# A nanobody against a bacterial DNA-binding protein

Let's begin with a tyrosine. It sits on a helix of our target, a DNA-binding protein from Gammaproteobacteria, and all three binding loops of our starting nanobody touch it. Every structure and binding effect I describe is computed, and none is measured.

Here is the target: MKINSSDWHPADIIAALKKKGTTLANLSRQSGLSSSTLSNALARPWTKGEFIIAQALDVEPYEIWPSRYIDSITNEPIKRVLRLTSTTKKKKKRKSTSKRKKINKE

And here is the starting binder: EVQLVESGGGLVQAGGSLRLSCVASGITLKNRLLAWYRQPPGNERDWVATIVPSGTYYADSVKGRFTVSRDNAKNTLYLQMNSLEPEDTATYYCWDYDYDIWGQGTLVTVSS

The predicted pose of the binder on its target:
Amino acid sequence: MKINSSDWHPADIIAALKKKGTTLANLSRQSGLSSSTLSNALARPWTKGEFIIAQALDVEPYEIWPSRYIDSITNEPIKRVLRLTSTTKKKKKRKSTSKRKKINKE
Amino acid sequence: EVQLVESGGGLVQAGGSLRLSCVASGITLKNRLLAWYRQPPGNERDWVATIVPSGTYYADSVKGRFTVSRDNAKNTLYLQMNSLEPEDTATYYCWDYDYDIWGQGTLVTVSS
Repeated sequence: MKINSSDWHPADIIAALKKKGTTLANLSRQSGLSSSTLSNALARPWTKGEFIIAQALDVEPYEIWPSRYIDSITNEPIKRVLRLTSTTKKKKKRKSTSKRKKINKE
Repeated sequence: EVQLVESGGGLVQAGGSLRLSCVASGITLKNRLLAWYRQPPGNERDWVATIVPSGTYYADSVKGRFTVSRDNAKNTLYLQMNSLEPEDTATYYCWDYDYDIWGQGTLVTVSS
């Protein structure tokens, strides 16, 4: 059950954003999302949305949502990664040998 | 450059206590997710305890006996270990979530 009182209440997140001079809708649009998209991070785990909000508040995501960074069963830390860059981070050397330029032998 | 250095390990009799320290340089430990792990001789590294701004978490095997804490003024993470048993014998490491870095470890040996 994820009614962990350690997480910030959604109203407190909204208020904190307001004190920084912005809103969820404003921040969502500034991040290249529709005005309603960022609110999904308040309702459920979403790594990108969490980082956007946390950055705007100048805190770490696990300060706002500890329950999303600690495994509810094992209590161990959960390492979370932004998924948007995973494919571009194939870690493959695309420069493949093609840069050798004198390879035209076969 | 970020560095974590553990200390405070040693030989202790079963039932005894030790306090481990992890001093950080290059980062401020305040408000960070930090953890202690341990590696018993010849075994895999096991999670022991975590501290995050909202609280602390412990492995079942150490709950009630170990306490993790941090001293922001000294930029140091602590592990207070009480009621030590031979099964607690291990090299203890501190770990920083954001940088995914480890200290070099400090050996704790609990003798019966």

We number each chain sequentially, without an antibody scheme. That tyrosine is the target's Tyr62, with Glu60 and Glu63 nearby. Further along come Pro66, Tyr69 and Ile70, then a loop stretch from Asn75 to Arg80, where the binder's framework residue Trp47 rests. We compare each mutant with the baseline, meaning the best design so far.

## The loops around the target's Tyr62

Introducing arginine 32 to tyrosine and aspartate 98 to serine into the binder decreases its predicted affinity. In the baseline, Arg32 only grazes the target's Tyr62, while Asp98 packs against it and hydrogen bonds to it, despite the like charge of the target's Glu60 nearby. Serine may hold that ring less well, but the mutant has no reliable pose to check. We keep the starting design.

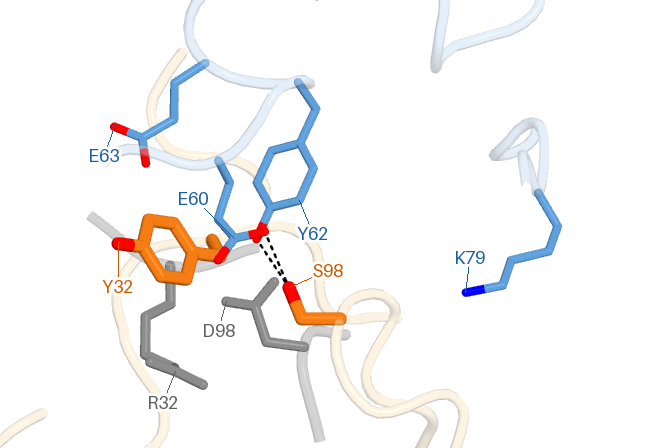
Aspartate 98 to serine and arginine 32 to tyrosine, with old side chains gray, new ones orange, and the target's Glu60, Tyr62, Glu63 and Lys79 blue. Throughout, dashed lines are the polar contacts of just the one model drawn; the text follows the consensus of the predictions, so the two can differ.

With valine 52 to isoleucine and glycine 55 to leucine applied, predicted binding is enhanced. Both sit in CDR2. Isoleucine keeps valine's contact with the target's Tyr62 and adds Pro66, which leucine also covers, where glycine made no lasting contact. The pose shifts: the binder's Ser54 gains a hydrogen bond to the target's Glu63, and its Pro53 leaves Tyr62. Burying more nonpolar surface plausibly helps, and this becomes our baseline.

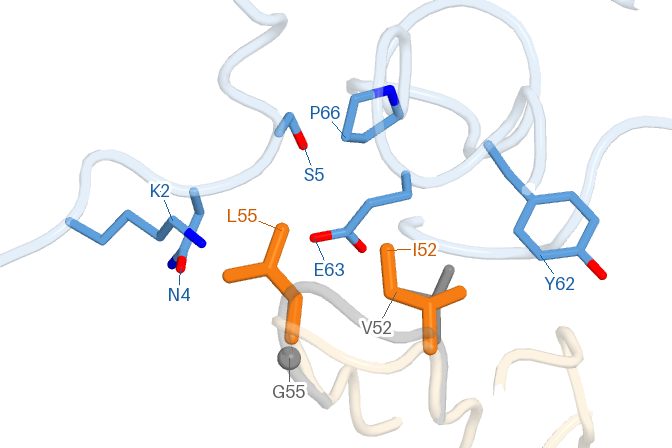
Valine 52 to isoleucine and glycine 55 to leucine near the target's Tyr62, Glu63 and Pro66, with the old binder laid onto the new pose.

The model says that tyrosine 97 to lysine with tyrosine 99 to arginine greatly weakens the interface. In CDR3, Tyr97 lies against the target's Tyr62, Tyr69 and Ile78 and hydrogen bonds to the Ile78 backbone, whereas Tyr99 merely brushes the target's Ser98. No convincing pose emerges, and I suspect that lysine cannot replace the well-packed ring. We keep neither mutation.

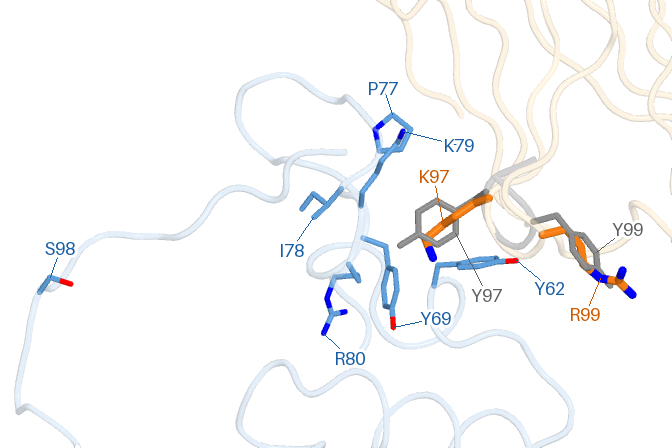
Tyrosine 97 to lysine and tyrosine 99 to arginine, with the target's Tyr62, Tyr69, Ile78 and Ser98.

The mutant combining isoleucine 52 to valine and tyrosine 99 to lysine is predicted to be about as able to bind as the baseline. Valine only skims the target's Tyr62 and Pro66, and lysine finds no consistent partner. As the pose shifts, the binder's Pro53 returns to Tyr62 and its Ser54 loses the bond to Glu63. These changes may offset one another, and the baseline stands.

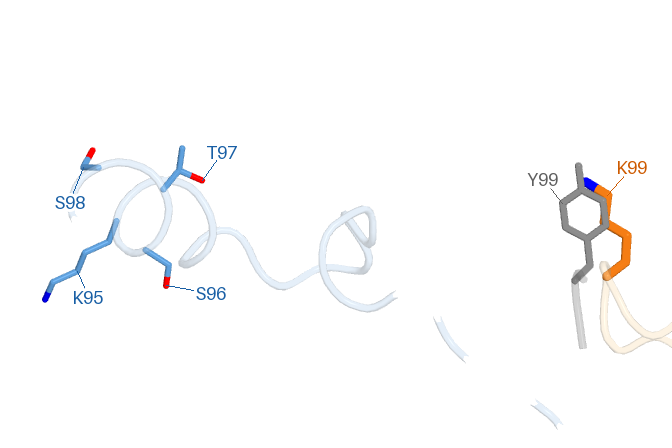
Tyrosine 99 to lysine, with the target's Lys95, Ser96, Thr97 and Ser98.

With isoleucine 52 to leucine and tyrosine 99 to arginine, the binder appears to bind more tightly in the model. Leucine retains the target's Tyr62 and Pro66 and reaches Ile70 too, while arginine makes no lasting contact. Again the pose shifts, restoring the binder's Pro53 against Tyr62 and costing its Ser54 the hydrogen bond. Broader packing is a reasonable explanation, though we cannot separate the mutations. Both go forward.

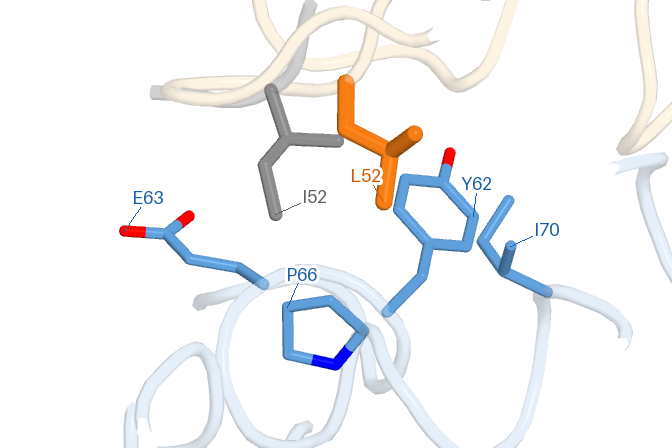
Isoleucine 52 to leucine, with the target's Tyr62, Glu63, Pro66 and Ile70.

## Beside the target's Glu60 and Glu63

Once we mutate leucine 33 to asparagine and proline 53 to threonine, the predicted interaction is severely undermined. The baseline's Leu33, in CDR1, meets the target's Tyr62 through packing and a backbone hydrogen bond, and its Pro53 touches Tyr62 and Glu63. The mutant cannot be placed with confidence, perhaps because polar asparagine is a poor partner for that ring. We set the pair aside.

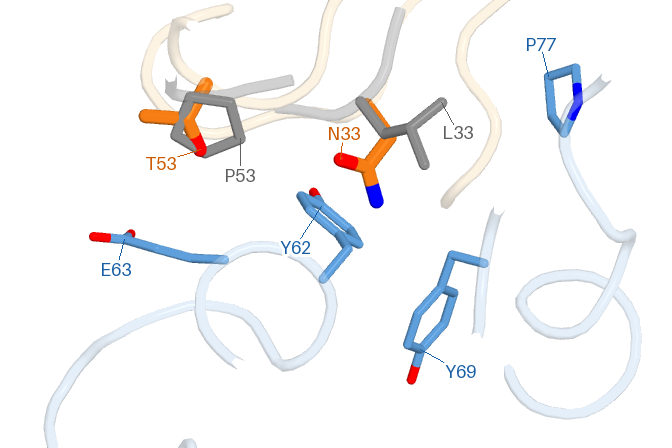
Leucine 33 to asparagine and proline 53 to threonine, laid onto the earlier pose, with the target's Tyr62, Glu63 and Pro77.

Introducing tyrosine 57 to glutamine and aspartate 98 to phenylalanine sharply decreases predicted affinity. Glutamine removes a CDR2 ring that rests on the target's Ile70 and Asn75. Phenylalanine adds bulk and cannot make aspartate's hydrogen bond to the target's Tyr62. Either could explain why no dependable pose remains, and we stay with the baseline.

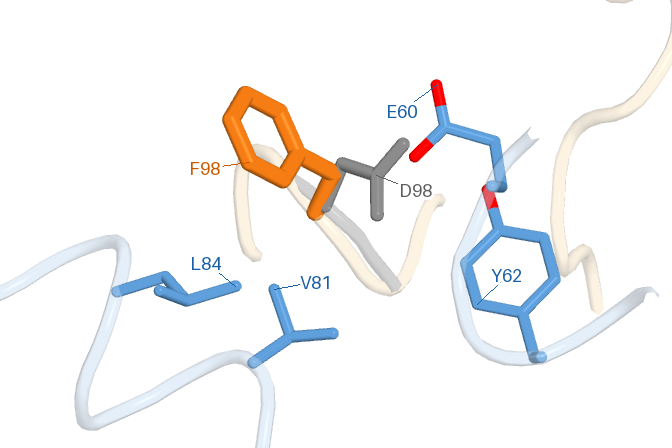
Aspartate 98 to phenylalanine, laid onto the earlier pose, with the target's Glu60, Tyr62, Val81 and Leu84.

With proline 53 to threonine and aspartate 98 to threonine applied, binding is expected to be enhanced. The binder's Thr98 preserves the hydrogen bond to the target's Tyr62 without putting a negative charge near Glu60. Neither threonine packs against Tyr62 as its predecessor did, but Thr53 still touches the target's Glu63, now joined by the binder's Asn31. Relief of repulsion may outweigh the lost packing, and we adopt both. Since threonine is tolerated at 53, asparagine 33 looks the likelier cause of the earlier setback.

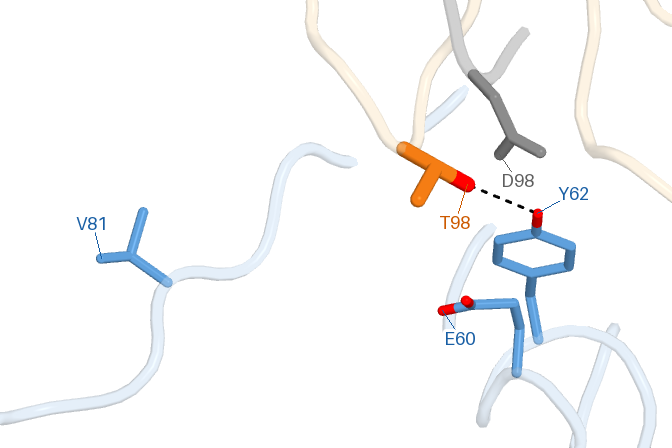
Aspartate 98 to threonine, with the target's Glu60, Tyr62 and Val81.

## Along the target's Pro77 to Arg80

The model says that tryptophan 95 to tyrosine with aspartate 100 to serine weakens the interface substantially. In the baseline's CDR3, Trp95 lies against the target's Pro77, and Asp100 just reaches the target's Lys79. Proline packs well on a broad aromatic face, so tyrosine may be too small, though the mutant's pose is too uncertain to tell. We keep neither.

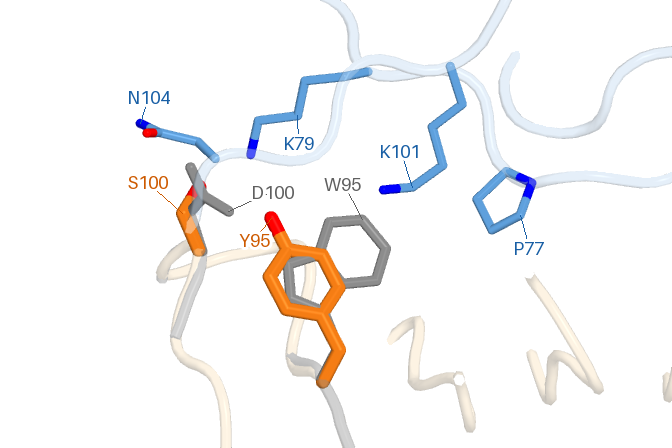
Aspartate 100 to serine and tryptophan 95 to tyrosine, laid onto the earlier pose, with the target's Pro77 and Lys79.

Pairing tryptophan 95 to isoleucine with aspartate 100 to asparagine is predicted to leave the binder far less able to bind. Again there is no trustworthy pose. Isoleucine is hydrophobic but offers the target's Pro77 no flat ring, and asparagine removes a negative charge near its Lys79. Both losses may matter, and the baseline stays.

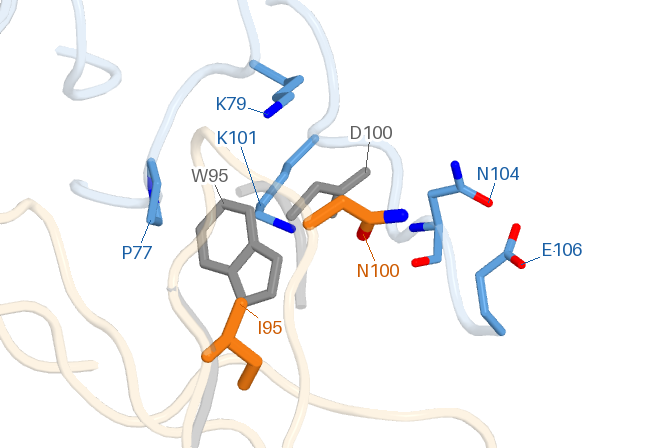
Aspartate 100 to asparagine and tryptophan 95 to isoleucine, laid onto the earlier pose, with the target's Pro77 and Lys79.

With threonine 50 to leucine and tyrosine 97 to glutamate, the modelled binder appears to bind much less tightly. Its Thr50 only grazes the target's Ile70 and Pro77. Its Tyr97, however, now packs against Tyr62, Tyr69 and Lys79, hydrogen bonding to the Arg80 backbone and, through its own backbone, to Lys79. Burying a charge in place of that ring is probably costly, although we have no reliable pose. We discard the pair.

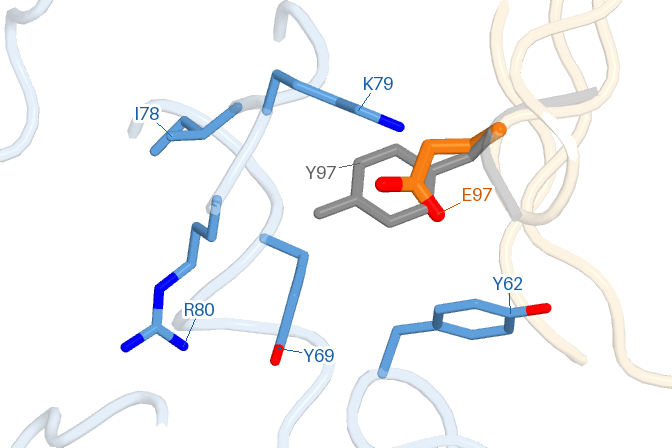
Tyrosine 97 to glutamate, laid onto the earlier pose, with the target's Tyr62, Tyr69, Lys79 and Arg80.

Once we change leucine 33 to isoleucine and threonine 50 to glycine, the computed interaction is badly undermined. The baseline's Leu33 spans the target's Tyr62 and Pro77, while the mutant settles into no clear pose. Isoleucine branches closer to the backbone and may fit poorly, or glycine may loosen the base of CDR2. Neither goes forward.

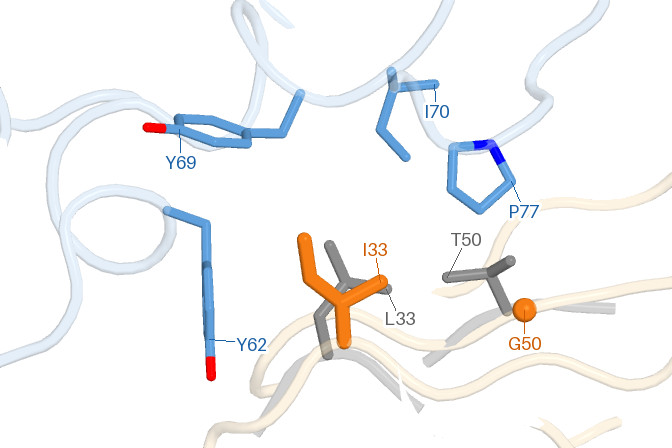
Leucine 33 to isoleucine and threonine 50 to glycine, with the target's Tyr62, Tyr69, Ile70 and Pro77.

The model says that leucine 55 to phenylalanine with tyrosine 97 to phenylalanine greatly weakens the interface. Here we have a pose to read. The binder's Phe55 keeps the target's Pro66 and trades Ser6 for Asn4, and its Trp95 gains contact with Lys79. Its Phe97 keeps tyrosine's packing partners but loses the hydrogen bonds to the target's Lys79 and Arg80. That suggests the hydroxyl matters, though bulk at 55 could contribute. We retain the baseline.

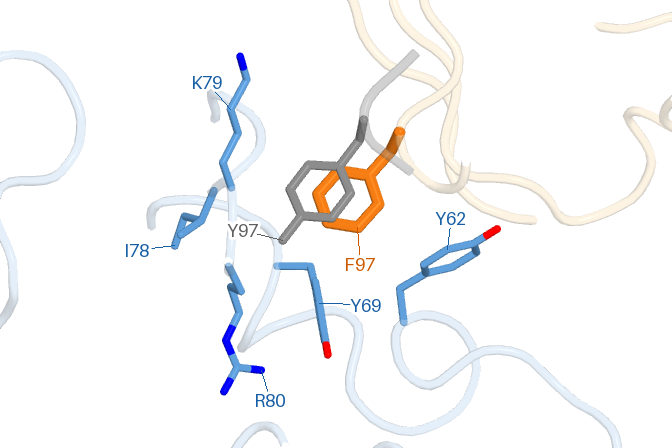
Tyrosine 97 to phenylalanine, with the target's Tyr62, Tyr69, Lys79 and Arg80.

The mutant carrying arginine 32 to methionine and tryptophan 95 to tyrosine is expected to be much less able to bind. The baseline's Arg32 has only a glancing contact with the target's Tyr62, so shrinking the ring over the target's Pro77 is the more obvious suspect. Without a credible pose, that remains an inference. The baseline is unchanged.

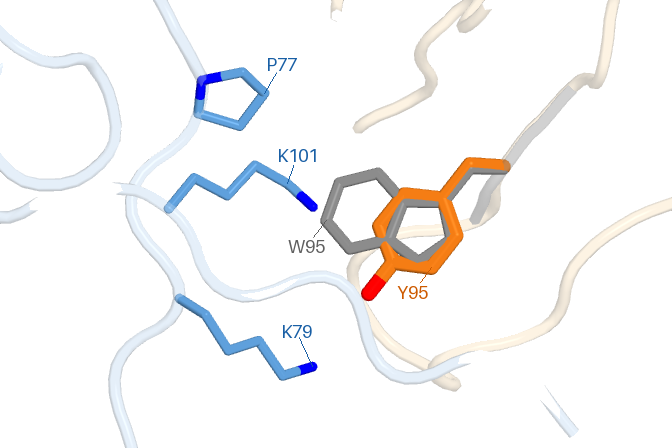
Tryptophan 95 to tyrosine, laid onto the earlier pose, with the target's Pro77, Lys79 and Lys101.

## The patch at the target's Pro66 and Ile70

With leucine 52 to isoleucine and threonine 56 to leucine, the binder is predicted to bind more tightly. Local contacts don't explain it: position 52 still touches the target's Tyr62, Pro66 and Ile70, and position 56 has no stable partner before or after. Elsewhere, the target's Lys79 gains packing from the binder's Trp95 and a salt bridge with its Asp100, but loses the hydrogen bond from the Tyr97 backbone. The binder's Leu33 also leaves Pro77. That exchange may be favorable overall, and we keep both mutations.

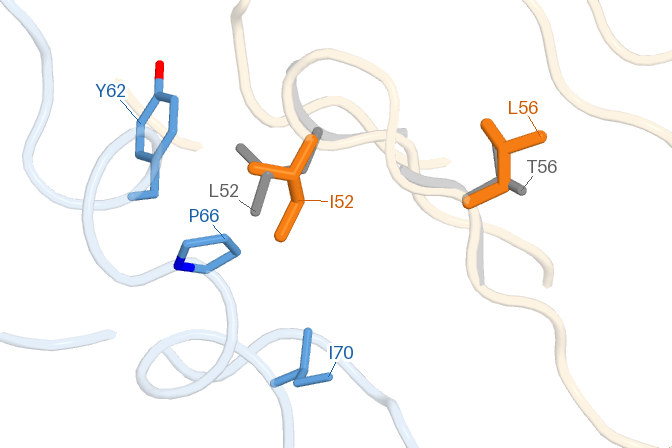
Leucine 52 to isoleucine and threonine 56 to leucine, with the target's Tyr62, Pro66 and Ile70 and the old binder laid onto the new pose.

Once we mutate isoleucine 52 to threonine and tyrosine 97 to glutamate, the predicted interaction is heavily undermined. Threonine offers less nonpolar surface to the target's Tyr62, Pro66 and Ile70, while glutamate removes the ring that packs against its Tyr62, Tyr69 and Lys79. Either could account for the lack of a convincing pose, and we keep neither.

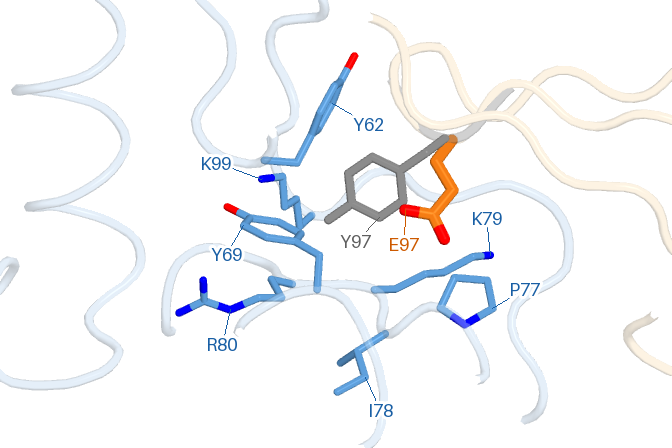
Tyrosine 97 to glutamate, laid onto the earlier pose, with the target's Tyr62, Tyr69, Lys79 and Arg80.

## The whole interface

Our best design carries valine 52 to isoleucine, proline 53 to threonine, glycine 55 to leucine, threonine 56 to leucine, aspartate 98 to threonine and tyrosine 99 to arginine. It is predicted to bind far better than the start, with a confidently modelled interface.

Here is its sequence: EVQLVESGGGLVQAGGSLRLSCVASGITLKNRLLAWYRQPPGNERDWVATIITSLLYYADSVKGRFTVSRDNAKNTLYLQMNSLEPEDTATYYCWDYTRDIWGQGTLVTVSS

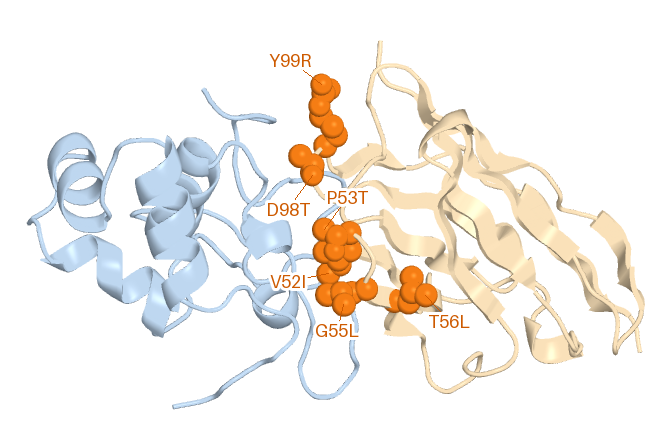
The whole final complex, with the target pale blue, the binder pale orange, and side chains that differ from the start as orange spheres.

So what does this target want? The predictions favor a binder that surrounds the target's Tyr62, using leucine at 33, a small neutral hydrogen bonder such as threonine at 98, and tyrosine at 97, which also reaches the target's Arg80 backbone. They favor aliphatic side chains over the target's Pro66: isoleucine or leucine at 52, and leucine at 55. The best model also keeps the binder's Trp47 and Trp95 against Pro77, its Tyr57 on Ile70 and Asn75, and its Asp100 paired with Lys79. Binder position 99 appears tolerant.

The predictions argue against shrinking the binder's Trp95, replacing its Leu33, or giving up its Tyr97 for a charge or even phenylalanine. Because the mutations come in pairs, each warning is an inference, but together they favor preserving the aromatic core while extending nonpolar packing from CDR2.